# Mutating a minibinder against a Nitrospirales TNase-like protein

The target is a TNase-like domain-containing protein from Nitrospirales.

Target sequence: MHKVAWIFMLTIVSVGLEAYGSVSDADFTRQTAHVVWVFDGDTIVVTLPGKSGNYEANLMAVDAAGWGEDGGSCYALEAAEFLRSLIFDKDIVITWDSADKIDRRGRLLVYAEIDGKDVNADVIRRGNAWVPRKYPADKKAEYIEIERVARESKIGLWETCPERYLKHRPPM

Starting binder sequence: MSLEVYAKNVNPFDPNQVDVIGKIDGKAAMLQVKLSPETVEHVKKHGTLDEPELSPELREAVIEAIRKSQ

This is the structural model for those sequences.
């Protein structure tokens, strides 16, 4: 006799912490991580060398459209698909900001590289994400310039999405 | 309902949940399919999923995600 399946169209269902790994200050080194899932255009799940369990990570200084109550917000699918095509099921190199390495929810904050390319920069450059202005980040000024070019060139979300979908719209 | 599946995976934090990214009637969506542990084991052993409430596209995505997780 089969159990009834539950289907949720929206938000992350909170799962138990038993699958989450733990980190300490000694773990914040340049290292390889393996990408086991891409949740959206700025949030991934990785495994780390020598550690058990899975680690949720956000791309440092990158905001992408996410999954809301009405499904995906504007460009959510496109941003997720771009990041997935670039890094899903691959090894990436992660590095860390001089300031925050973990957000308030305990998720890793990383700069990601693949094949010598800056993934955080690439998602911004292709109009799949923007730079949050509120928080400091080592590469923030660099990424804001990349975003400005994408925005002024009407690349990706800057062509497609009405301004009302952009939470932290940069100054004009 | 028209479901177009773009990505699927067993949730890395819940072995009894399958996450499916796609479009429902042309709109982007993330679906989180929660299954009993018994149903997950049945799919692992037999490659089938007897859940009539799931559309054929969603059922196939769930089966494939579980198969690849092994």
């Amino acid at each position: 006799m089969h159990k009834v399946a539950w289907i949720f169209m929206l938000t992350i269902v909170s799962v138990g912490l038993e699958a989450y790994g733990s980190v300490s200050d000694a773990d914040f080194t340049r290292q390889t991580a393996h990408v086991v899932w891409v949740f959206d255009g700025d949030t991934i799940v990785v495994t780390l060398p020598g550690k058990s369990g899975n680690y949720e990570a956000n791309l440092m200084a990158v905001d992408a459209a996410g999954w809301g109550e009405d499904g995906g917000s504007c460009y959510a699918l496109e941003a997720a698909e771009f990041l997935r095509s670039l890094i899903f099921d691959k090894d990436i190199v992660i590095t860390w900001d001089s300031a925050d390495k973990i957000d308030r929810r305990g998720r890793l904050l990383v700069y990601a590289e693949i094949d010598g390319k800056d993934v955080n920069a690439d998602v911004i450059r292709r109009g799949n994400a923007w730079v949050p202005r509120k928080y400091p980040a080592d590469k923030k000024a660099e990424y804001i310039e990349i975003e400005r070019v994408a925005r002024e060139s009407k690349i990706g979300l800057w062509e497609t999405c009405p301004e009302r979908y952009l939470k932290h719209r940069p100054p004009m | 309902m028209s479901l177009e599946v773009y990505a699927k995976n067993v949730n890395p934090f819940d072995p009894n949940q399958v996450d499916v990214i796609g479009k429902i009637d042309g709109k982007a969506a993330m679906l989180q399919v929660k299954l009993s542990p018994e149903t997950v084991e049945h799919v692992k052993k037999h490659g089938t999923l007897d859940e009539p409430e799931l559309s054929p596209e969603l059922r196939e995505a769930v089966i494939e995600a579980i198969r690849k997780s092994q």

Every structure and binding effect described here is a computational prediction, not a measurement.

## I21V/M30N/Q32F/L58G

In the binder's sheet, I21 rests against the target's W37 and W67, M30 also meets W67, and Q32 grazes the target's L10. Binder L58 sits in a helix with no steady target contact. How does I21V/M30N/Q32F/L58G compare with the starting design in predicted affinity?

Result: It falls far short, and no reliable binding pose emerges. Less hydrophobic surface beside the tryptophans could be responsible, as could a glycine loosening the helix, but the mutations cannot be judged separately.

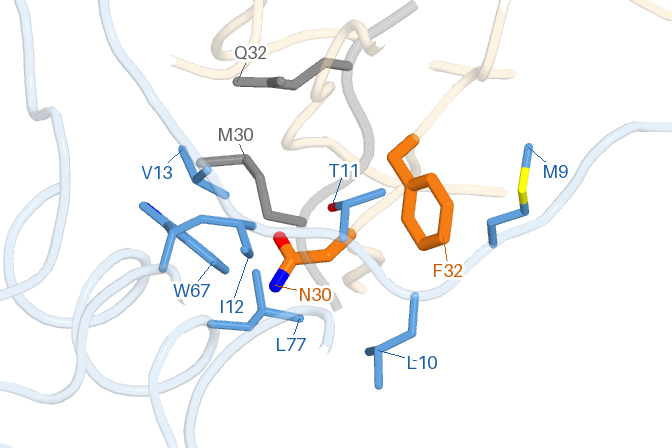
M30N and Q32F near target L10, W67 and L77, with old side chains in gray, new ones in orange and target residues in blue. Dashes in these pictures mark polar contacts in a single prediction; a bond that most other predictions lack is treated as absent in the text.

## E38L

Binder E38 lies in the first helix and makes no lasting contact with the target. Does the E38L variant retain less predicted affinity than the starting design?

Result: No, it retains about the same. Leucine doesn't engage the target either, which probably explains why losing the charge matters so little. The mutation is not kept.

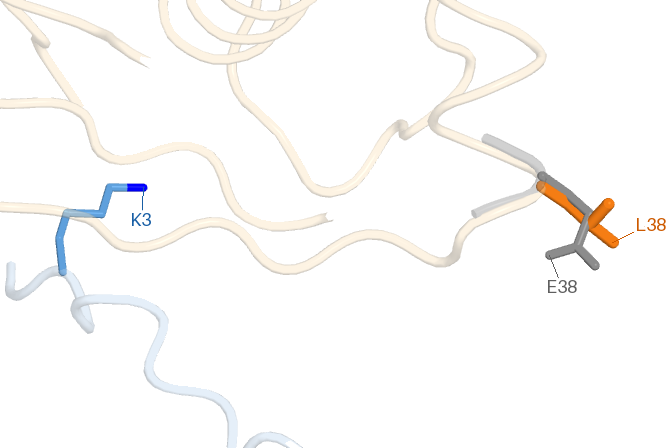
E38L, shown with target K3.

## F13T

From a binder loop, F13 lays its ring against the target's A19, Y20, V45, N54 and E56. Does F13T weaken predicted binding?

Result: Yes, severely, and the complex can no longer be modelled with confidence. Threonine is small and partly polar, so it likely cannot cover the surface that the broad phenyl ring does.

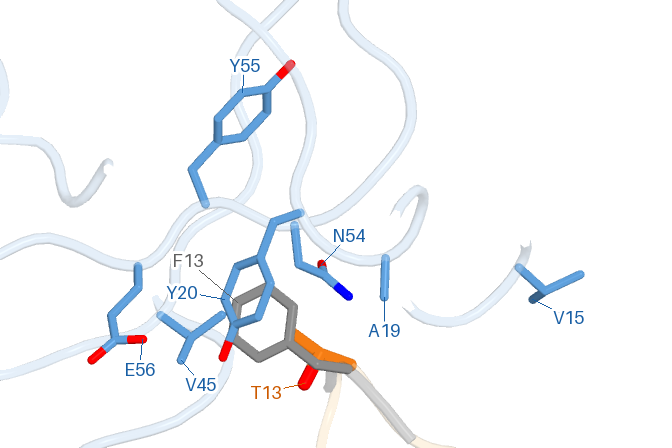
F13T among target A19, Y20, V45, N54 and E56.

## A7D/K8W/F13Y/E51D

On the binder's first strand, A7 touches the target's W37 and R84, while K8 only brushes W37. This candidate also changes the F13 ring and E51, a binder loop residue without steady target contact. How does A7D/K8W/F13Y/E51D compare with the starting design in expected affinity?

Result: It falls short. D7 forms a salt bridge with target R84 but leaves W37, W8 still only brushes W37, and D51 stays uninvolved. Y13 hydrogen-bonds to the backbone of target E56 but loses A19. The pose shifts, bringing binder A28 against target W67. The new polar contacts may not repay the lost packing, though no single mutation can be blamed.

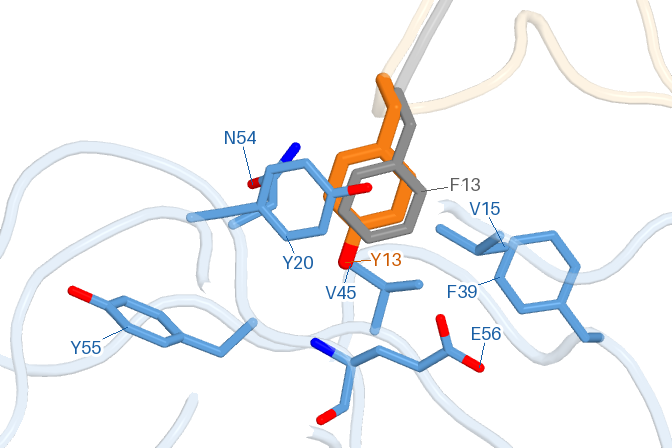
F13Y beside target Y20, V45, N54 and E56.

## D19E

Binder D19, on the second strand, lies against the target's W37. Does the D19E variant retain less computed affinity than the starting design?

Result: No, it holds roughly the same. The longer glutamate hydrogen-bonds to W37, but binder N9 loses its hydrogen bond to the backbone of target V36. The gain and loss plausibly cancel, and D19 stays.

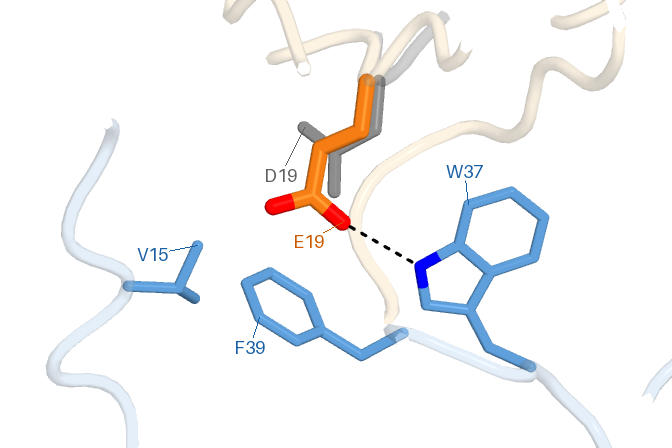
D19E next to target W37 and F39.

## Y6W

Y6, on the binder's first strand, leans on the target's L77 and E81. Does Y6W weaken modelled binding?

Result: Yes, it does, and no dependable pose is found. Tryptophan is still aromatic, but its bulkier double ring may fit poorly against this target helix.

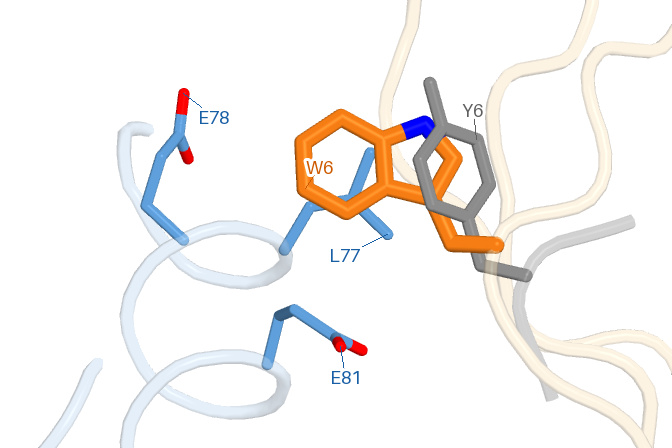
Y6W with target L77, E78 and E81.

## A28I

On the binder's third strand, the methyl group of A28 meets the target's L77. How does A28I compare with the starting design in predicted affinity?

Result: It falls well below it, with no convincing pose. A hydrophobic side chain might seem a natural partner for leucine, but there is probably too little room here for a branched one.

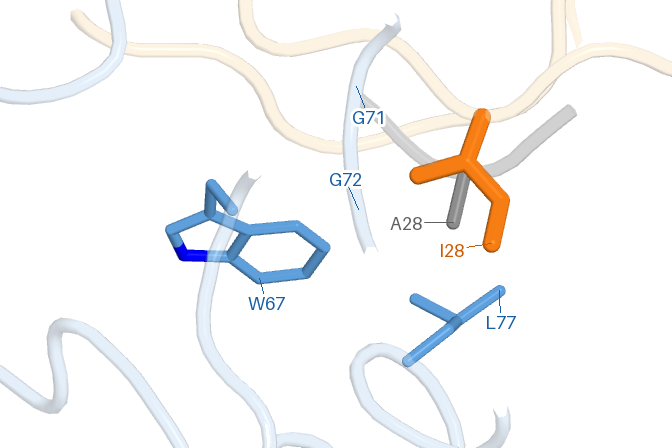
A28I near target W67, G71, G72 and L77.

## Y6P/N9A/A29V/M30N

Binder Y6 contacts the target's L77 and E81, and N9 touches W37 while hydrogen-bonding to the V36 backbone. On the binder's third strand, A29 skims target W67 and M30 presses against it. Does Y6P/N9A/A29V/M30N retain less predicted affinity than the starting design?

Result: Yes, far less, and the binder has no trustworthy placement. Proline tends to disrupt strands, alanine cannot make a side-chain hydrogen bond, and asparagine offers a tryptophan little hydrophobic surface. Any of these could contribute.

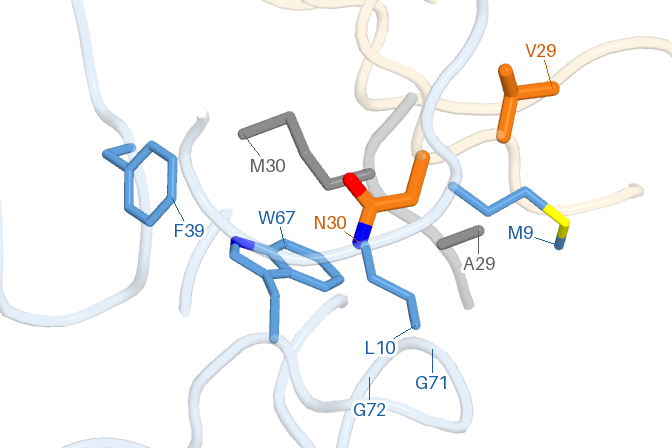
M30N and A29V near target F39 and W67, with the variant overlaid on the earlier design's pose.

## I21M

Binder I21 extends from the second strand to the target's W37 and W67. Does I21M weaken predicted binding?

Result: No, it strengthens it, and this becomes the best design so far. M21 gives up W37, keeps W67 and reaches the target's L77 and A80. Methionine is longer, unbranched and flexible, which likely lets it settle into a hydrophobic patch beyond isoleucine's reach.

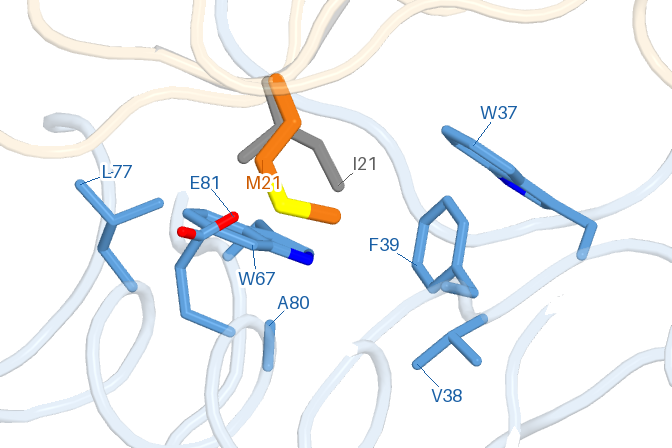
I21M among target W37, W67, L77 and A80.

## A28G

With M21 in place, binder A28 still sits against the target's L77. How does A28G compare with the best design so far in computed affinity?

Result: It outperforms it and is carried forward. G28 only lightly touches the target's W67 and L77, but the pose shifts and binder M30 gains contact with target W37. Removing the methyl group may let the sheet seat more comfortably. Together with A28I, this suggests that space is tight here.

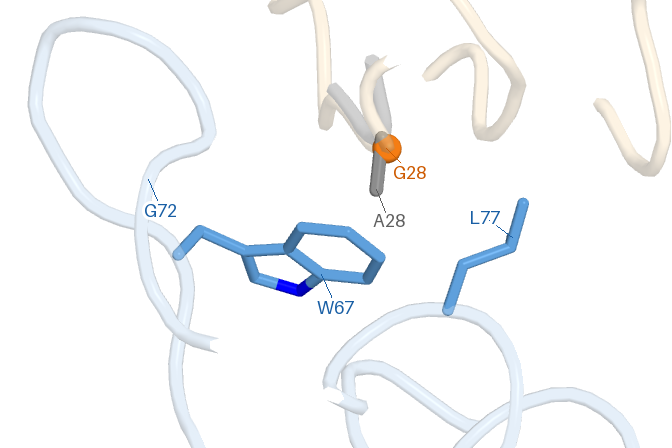
A28G beside target W67, G72 and L77.

## Y6L/N9D/G22A/M30R

In the current binder, Y6 meets the target's L77 and E81, N9 touches W37, and G22 on the second strand just grazes L77. Binder M30 now nestles against the target's W37, F39 and W67. Does Y6L/N9D/G22A/M30R retain less expected affinity than the best design so far?

Result: Yes, much less, and no credible pose remains. The candidate removes an aromatic ring and places charges beside the target's aromatic cluster, where burying them could be costly. The individual effects are unresolved.

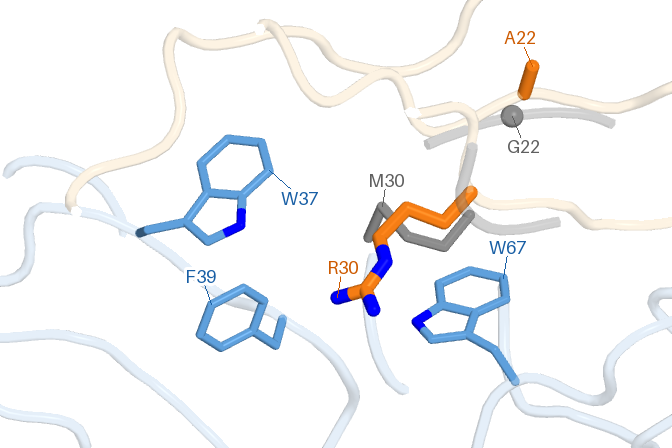
M30R and G22A with target W37, F39 and W67.

## L3I/K8N/G22A/K34Q

All of these positions lie in the binder's strands. L3 and K34 have no stable target contact, while K8 brushes the target's W37 and G22 brushes L77. Does L3I/K8N/G22A/K34Q weaken predicted binding?

Result: No, it strengthens it, and the whole set is kept. The new residues touch the target as little as the old ones did. Elsewhere, binder D19 gains a hydrogen bond to target W37, and binder M21 extends its contact to target E81. A subtle adjustment of the sheet is one possible explanation, but no one mutation can take the credit.

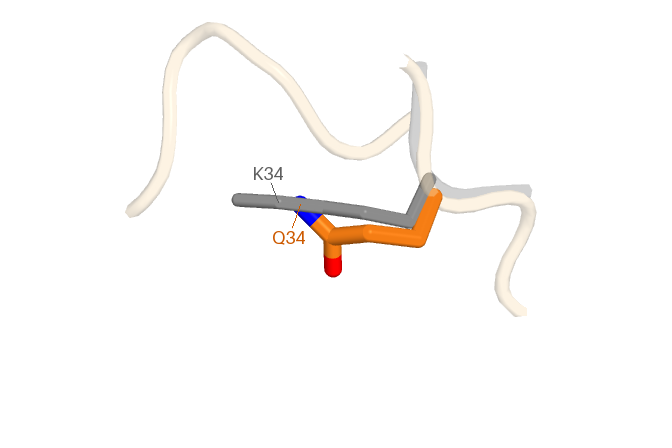
K34Q, with no target residue close enough to be drawn.

## K27G

Binder K27, on the third strand, makes only glancing contact with the target's G71. How does K27G compare with the best design so far in modelled affinity?

Result: It falls short. G27 has no steady target contact, yet losing so light a touch hardly explains the drop. Glycine next to binder G28 may make the strand too flexible.

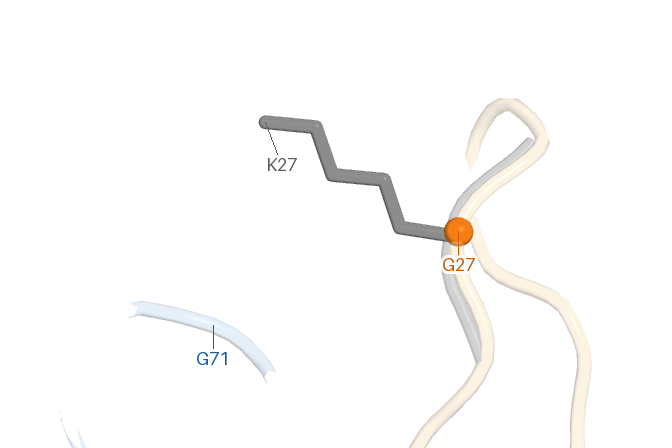
K27G near target G71.

## N9Y/P12D/K27Q/M30L

Binder N9 touches the target's W37 and hydrogen-bonds to the V36 backbone. In the binder's loop, P12 rests on the target's W37, V45 and N54, with a backbone hydrogen bond to N54. Binder K27 skims target G71, and M30 contacts the target's W37, F39 and W67. Does N9Y/P12D/K27Q/M30L retain less predicted affinity than the best design so far?

Result: Yes, far less, with no reliable pose. Replacing proline could relax the loop while putting a charge against hydrophobic residues, and tyrosine is unlikely to reproduce asparagine's hydrogen bond. Neither idea is tested alone.

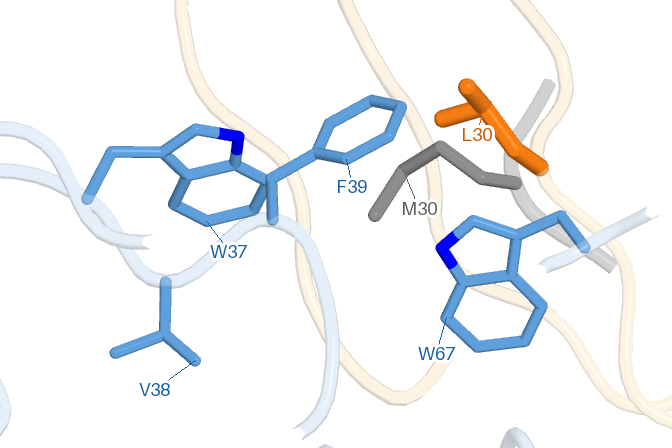
M30L near target W37, F39 and W67, with the variant overlaid on the earlier design's pose.

## F13Y

Binder F13 now lies against the target's Y20, V45, N54, Y55 and E56. Tyrosine adds just a hydroxyl group to its ring. Does F13Y on its own weaken computed binding?

Result: Yes, by a large margin. Y13 hydrogen-bonds to the backbone of target E56 and touches A19, V45 and N54, but loses Y20 and Y55. Binder D19 also loses its hydrogen bond to target W37. Accommodating the hydroxyl probably pulls the ring out of its preferred position, which may also have hurt the earlier candidate containing F13Y.

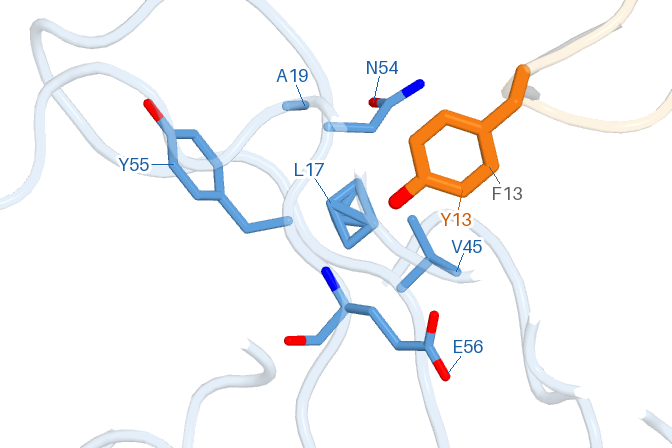
F13Y with target A19, V45, N54, Y55 and E56, with the old binder overlaid on the new pose.

## A7L/N9L/F13M/K23L

Binder A7 touches the target's W37 and R84, and N9 contacts W37 and the V36 backbone. Binder F13 covers the patch around the target's Y20 and V45, while K23 on the second strand lies along target L77. How does A7L/N9L/F13M/K23L compare with the best design so far in predicted affinity?

Result: It falls far short, and its pose is uncertain. All the new residues are hydrophobic, but that seems no substitute for fit. Losing the binder's F13 ring or N9 hydrogen bond could contribute, as could crowding at position 7.

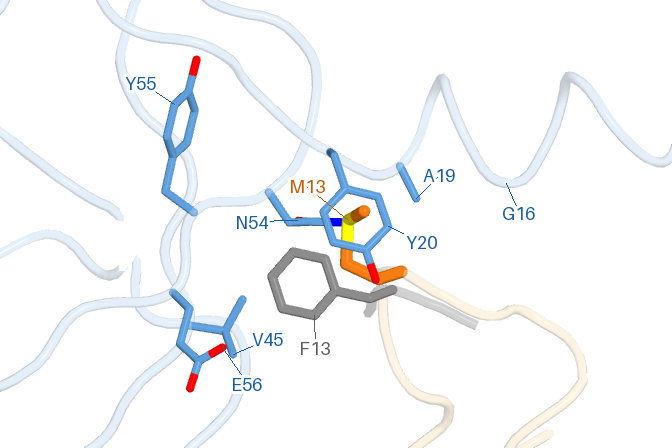
F13M among target Y20, V45, N54, Y55 and E56, with the variant overlaid on the earlier design's pose.

## The final design

The best design overall combines I21M, A28G and L3I/K8N/G22A/K34Q. It is predicted to bind far better than the starting design, with a confidently modelled interface.

Final binder sequence: MSIEVYANNVNPFDPNQVDVMAKIDGKGAMLQVQLSPETVEHVKKHGTLDEPELSPELREAVIEAIRKSQ

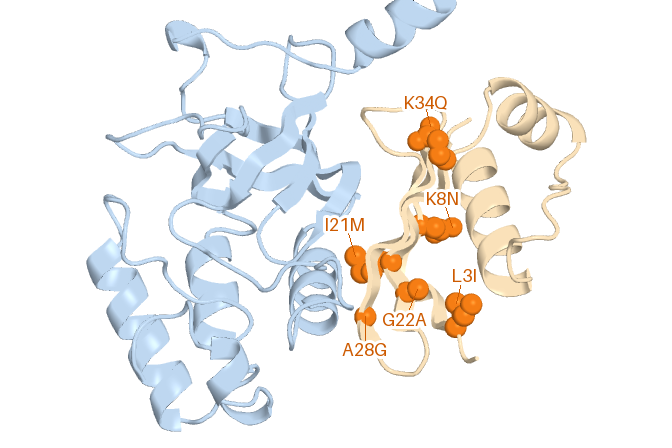
The whole final complex, with the target in pale blue, the binder in pale orange and side chains that differ from the start as orange spheres.

## What this target wants

The predictions favor a binder sheet fitted closely to the target's W37, F39, W67 and L77. Binder position 21 does well with a long, flexible hydrophobic side chain, methionine, and position 28 does best with glycine. Binder M30 covers the aromatic cluster, and every candidate replacing it fares much worse, although all carry other mutations.

In the binder's loop, the predictions favor phenylalanine at position 13, against the target's Y20, V45 and Y55. Next to it, binder P12 contacts the target's W37, V45 and N54. Binder N9 and D19 supply hydrogen bonds to the target's V36 backbone and W37, respectively. Along the target's helix, binder Y6 and K23 meet L77, and the small A7 sits between R84 and W37. Of these supporting residues, only Y6 and D19 are tested alone, and glutamate serves about as well at 19.

The predictions argue against extra bulk at binder positions 6 and 28, threonine or tyrosine at 13, and glycine at 27. They also give no reason to trade close packing for a new hydrogen bond or salt bridge.